Researcher: The target is a helix-turn-helix DNA binding domain protein, and the binder is an antibody Fv.

Target sequence: MTTIAARPLNVIANEIKRDWAKPFYGAAPYLDAMAALGDIDERYGCYSAEFIVLGFLANSGSWRGQVARRIKKELTDILG

Starting Fv: VH: EVQLVQSGAEVKKPGESLKISCKGSGYIFGNYVIGWVRQMPGKGLEWMGIILVEDSVTRYSPSFQGQVTISADKSITTAYLQWSSLKASDTAMYYCARAEGLTYYEYWGQGTLVTVSS VL: DIVMTQTPLSSPVTLGQPASISCRSSQSLLDLFGYNALSWLQQRPGQPPRLLIYDASTRASGVPDRFSGSGAGTDFTLKISRVEAEDVGVYYCMQQVQTPSTFGGGTKVEIK

Where is the site?

Modeller: It is a mostly helical surface with aromatic and aliphatic side chains and a few charges. Structures and binding changes alike are computed, not measured, with each variant judged by its predicted interface. H: and L: mark the binder's heavy and light chains, each numbered sequentially; unprefixed residues belong to the target.

Researcher: Is H:N31D expected to increase affinity?

Modeller: No change is expected. In CDR-H1, H:N31 rests against G61, while the aspartate only grazes A58, G61 and R64. The starting design remains our baseline, the best design so far, on which each new variant is built.

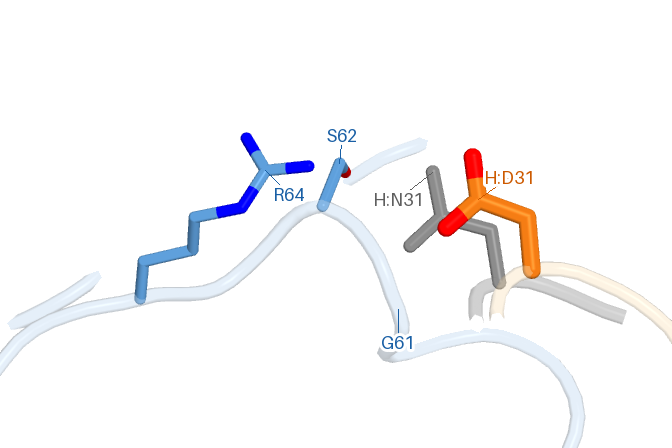
H:N31D near G61, S62 and R64, with the old side chain gray, the new one orange and target residues blue. In every panel, a dashed line is a polar contact in that particular model; the text goes by what most predictions agree on, which may be fewer bonds.

Researcher: Would L:D31N with L:S101F count as affinity maturation?

Modeller: Yes, the pair is predicted to mature affinity, and both enter the baseline. L:31, in CDR-L1, skims Y47 either way. In CDR-L3, a serine without a lasting contact becomes a phenylalanine against F51. L:T99 also meets F51, the L:L32 backbone hydrogen-bonds to Y47, and H:R59 packs against L79, although H:D55 eases off L57. Aromatic packing plausibly explains the gain, but neither mutation is assessed alone.

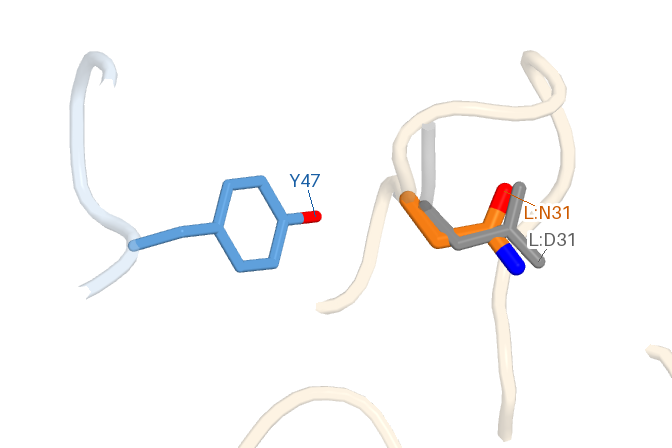
L:D31N beside target Y47.

Researcher: H:L52W with H:V57Y: good idea or bad idea for binding?

Modeller: Bad idea; predicted binding drops sharply. In the baseline's CDR-H2, H:L52 lies against L54, L57 and A58, and H:V57 against T76 and L79. The variant cannot be placed reliably, so its contacts are unknown. The aromatics may be too bulky for these helical surfaces, though either could be responsible.

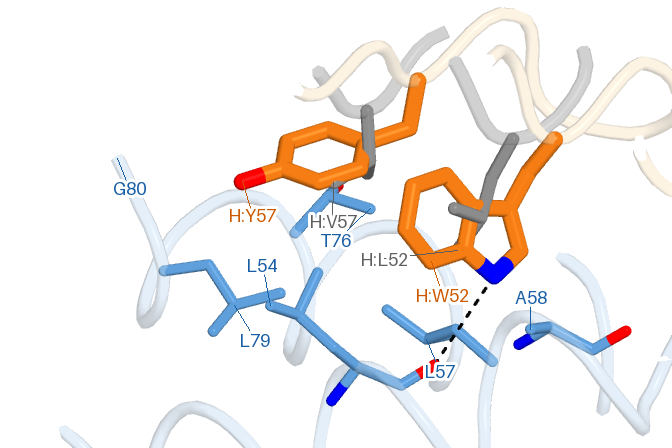
H:L52W and H:V57Y with target L54, L57, A58, T76 and L79.

Researcher: Would H:N31H with H:L102Y likely compromise the hold on the target?

Modeller: Yes, the predicted hold is far weaker. The histidine gains contact with G61 and S62, including a hydrogen bond to the G61 backbone. In CDR-H3, H:L102 covers F51, L54, G55 and A58; tyrosine exchanges A58 for Y30, and H:R59 loses its L79 packing. A larger, polar-tipped ring may fit the leucine's place poorly, but the contacts alone don't explain so large a fall.

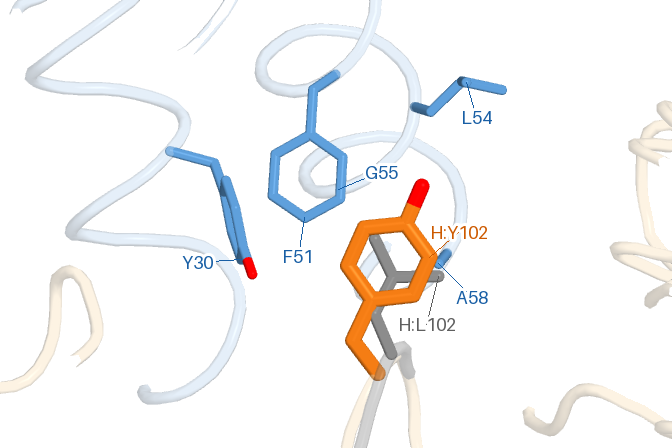
H:L102Y among target Y30, F51, L54, G55 and A58.

Researcher: What is the effect of H:N31D on the current baseline?

Modeller: Neutral, by prediction. Asparagine only brushes the target here, whereas aspartate forms a salt bridge with R64. The cost of taking water away from the charges may offset their attraction. The mutation is not kept.

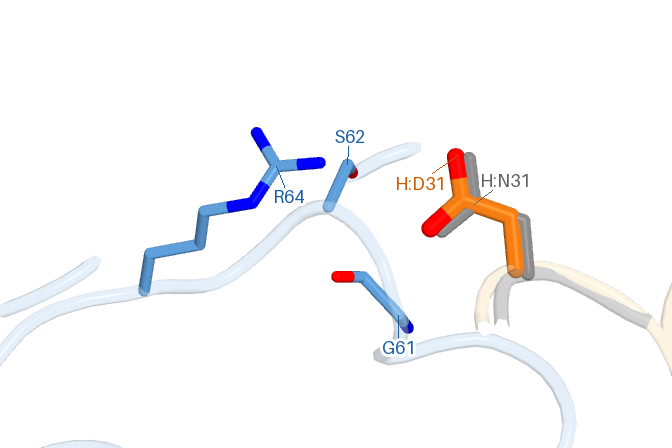
H:N31D with target G61, S62 and R64.

Researcher: Is H:V33M with H:L102Y expected to raise affinity?

Modeller: No; a large decrease is expected. H:V33, in CDR-H1, and H:L102 both touch A58 in the baseline, so enlarging them may crowd that helix. No dependable arrangement emerges to check this. Both variants containing H:L102Y fare badly, which casts suspicion on it without isolating it.

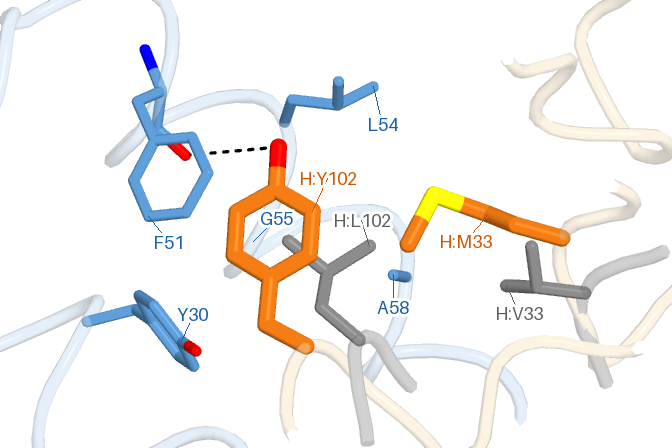
H:V33M and H:L102Y with target Y30, F51, L54, G55 and A58.

Researcher: Would L:V97I be an affinity-maturing mutation?

Modeller: No, modelled affinity stays flat. Either side chain at this CDR-L3 position leans on Y47, so the extra carbon seems to add little. Elsewhere, H:N31 settles against G61 while H:R59 gives up its L79 packing. Valine stays.

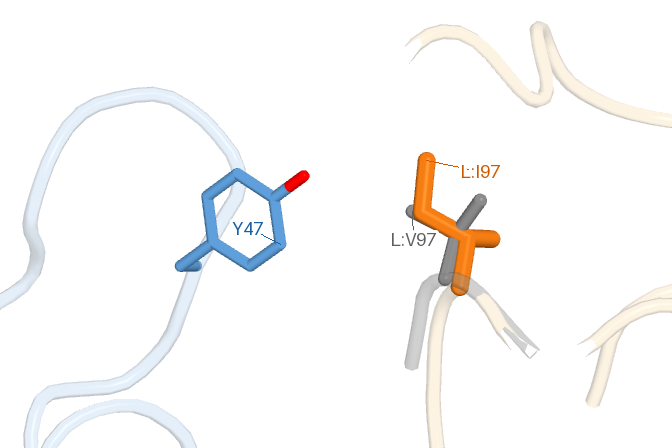
L:V97I beside target Y47.

Researcher: Is H:I28T a good or bad idea?

Modeller: Neither, really. Predicted binding holds steady, and the baseline stands. Neither residue at this CDR-H1 position keeps contact with the target, which probably explains why added polarity makes no difference.

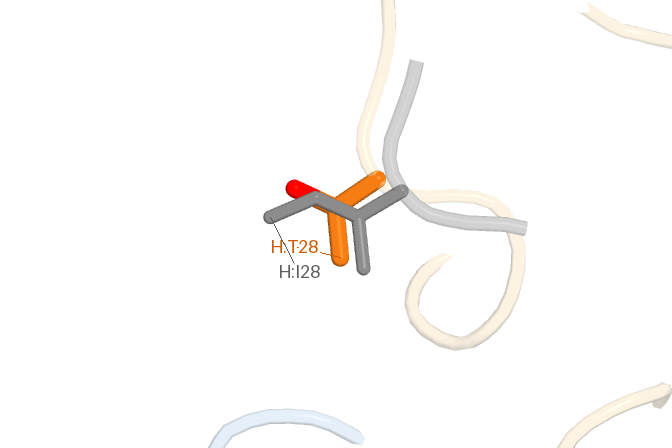
H:I28T, with no target residue near enough to draw.

Researcher: Would H:D55E likely loosen the hold?

Modeller: Unlikely; the predicted hold stays about the same. In CDR-H2, aspartate hardly reaches L57, K72 and T76. The longer glutamate lies against L57 and hydrogen-bonds to S60, keeping the negative charge. Those added contacts bring no evident benefit, so it is not adopted.

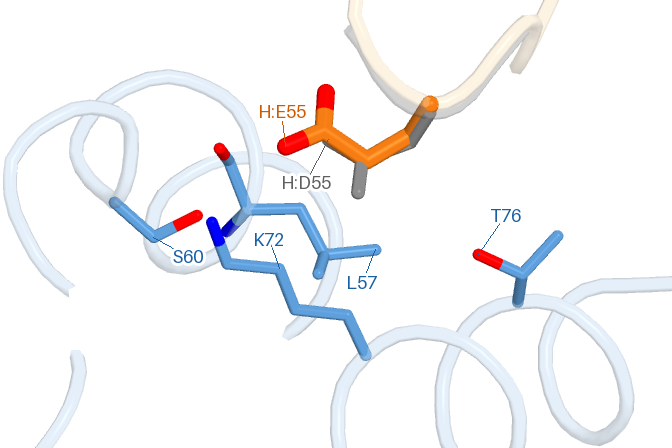
H:D55E with target L57, S60, K72 and T76.

Researcher: And the effect of H:D55Q?

Modeller: Positive, by prediction, and it joins the baseline. Glutamine also firms up the faint L57 contact, and neighbouring H:E54 now packs against K72 and forms a salt bridge with it. Since glutamate has similar reach without the benefit, removing the charge probably matters, perhaps by letting H:E54 pair with K72 without a competing acid next door.

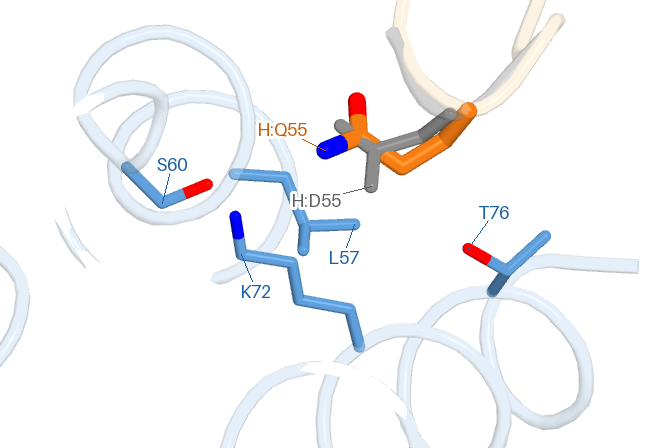
H:D55Q with target L57, S60, K72 and T76.

Researcher: Should we expect higher affinity from H:N31D with L:T99L?

Modeller: No change is expected, and neither is kept. Aspartate turns glancing contacts into G61 packing and an R64 salt bridge, again without an overall gain. In CDR-L3, leucine meets F51 as threonine does, while H:R59 stops packing against L79.

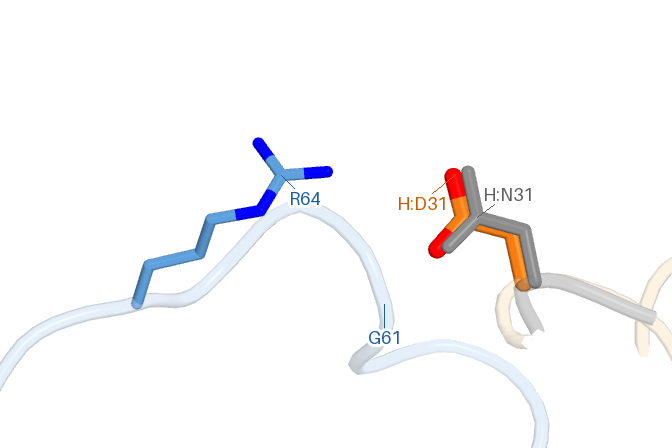
H:N31D beside target G61 and R64.

Researcher: Would L:T99L alone mature affinity?

Modeller: No, computed affinity is level, so threonine stays. Leucine keeps the F51 contact, but packing is lost between L:F101 and F51 and between H:R59 and L79. The light-chain side chains may be competing for the same ring.

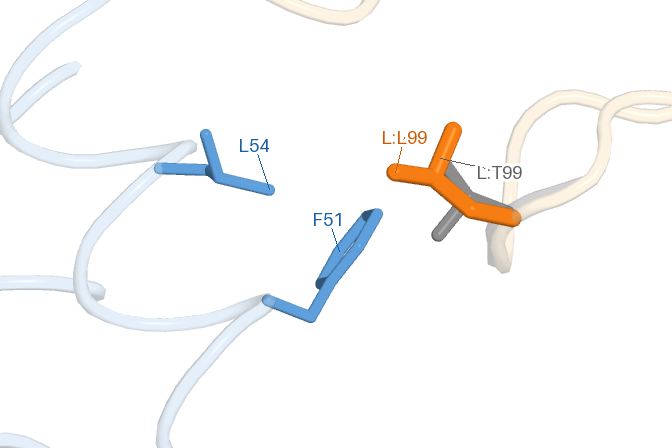
L:T99L near target F51 and L54.

Researcher: H:R59I with H:G101H: good or bad for binding?

Modeller: Bad; predicted binding falls steeply. H:R59, in CDR-H2, makes a salt bridge with E50, hydrogen-bonds to the L79 backbone and touches L54. Isoleucine retains only L54. In CDR-H3, histidine replaces a scarcely engaged glycine, meeting F24 and adding hydrogen bonds with A58 and N59. L:Q98 also bonds to S48, but H:E54 loses K72 and H:Q55 loses L57. The lost polar anchors probably outweigh the additions, though the mutations' effects can't be separated.

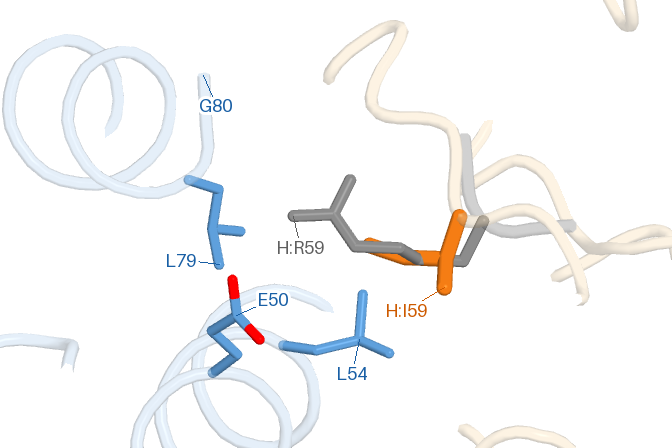
H:R59I with target E50, L54, L79 and G80.

Researcher: Would L:F33T with L:Q98M likely compromise the hold?

Modeller: Unlikely; the modelled hold is much the same. In CDR-L1, L:F33 spans Y25, G26, P29 and Y30, whereas threonine keeps only P29. In CDR-L3, a glutamine grazing F51 becomes a methionine against Y47. H:N31 gains packing with G61, while L:F101 loses it with F51 and H:R59 with L79. Methionine may compensate, or the L:F33 ring may matter less than it appears to. Neither mutation is retained.

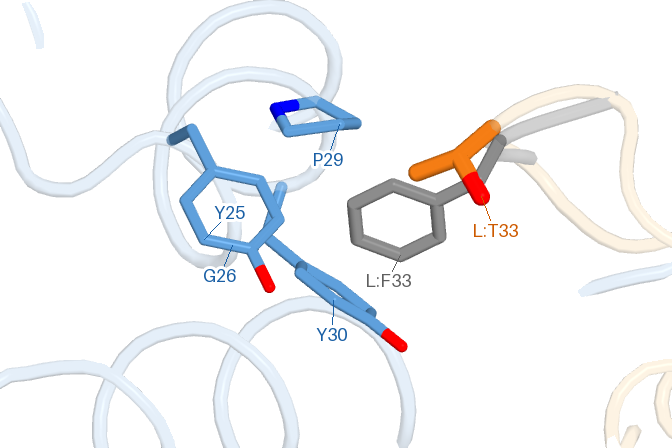
L:F33T with target Y25, G26, P29 and Y30.

Researcher: What does L:N36S do to binding?

Modeller: Neutral is the prediction. Neither asparagine nor serine at this CDR-L1 position steadily engages the target. The H:R59 packing against L79 slips again, with no apparent cost, and the baseline is unchanged.

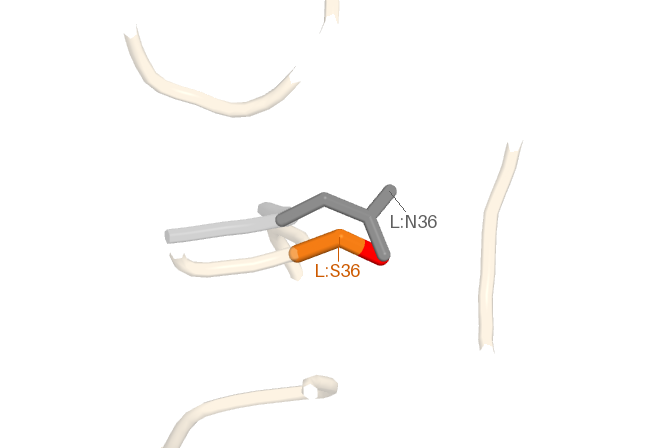
L:N36S, with no target residue within drawing range.

Researcher: Which design comes out best overall?

Modeller: The one carrying L:D31N, L:S101F and H:D55Q. It is predicted to bind far better than the start, with a confidently modelled interface.

Its sequence: VH: EVQLVQSGAEVKKPGESLKISCKGSGYIFGNYVIGWVRQMPGKGLEWMGIILVEQSVTRYSPSFQGQVTISADKSITTAYLQWSSLKASDTAMYYCARAEGLTYYEYWGQGTLVTVSS VL: DIVMTQTPLSSPVTLGQPASISCRSSQSLLNLFGYNALSWLQQRPGQPPRLLIYDASTRASGVPDRFSGSGAGTDFTLKISRVEAEDVGVYYCMQQVQTPFTFGGGTKVEIK

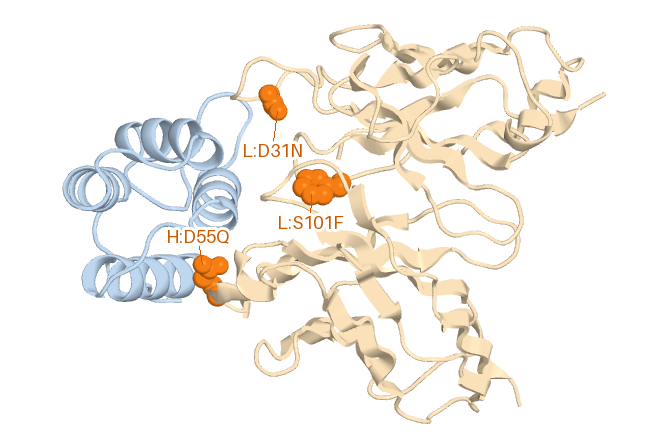
The final complex, with the target pale blue, the binder pale orange and side chains differing from the start as orange spheres.

Researcher: What does this target want from a binder?

Modeller: The predictions favor moderately sized aliphatic side chains against its helices: H:L52 and H:L102 around L54 and A58, and H:V57 on T76 and L79. On the light chain, they favor aromatic L:F101 beside L:T99 at F51, introduced together with neutral L:N31. L:L32 and L:F33 cover the tyrosine-rich patch around Y30, although the phenylalanine can be spared when L:M98 is present.

The favored polar arrangement pairs H:R59 with E50 and the L79 backbone, and H:E54 with K72, alongside an uncharged glutamine at H:55. A salt bridge from H:31, or larger aliphatics at L:97 and L:99, brings no predicted gain. The mutations to avoid, on evidence from pairs only, are those that add bulk at H:52 and H:57, put tyrosine at H:102, or remove the arginine at H:59.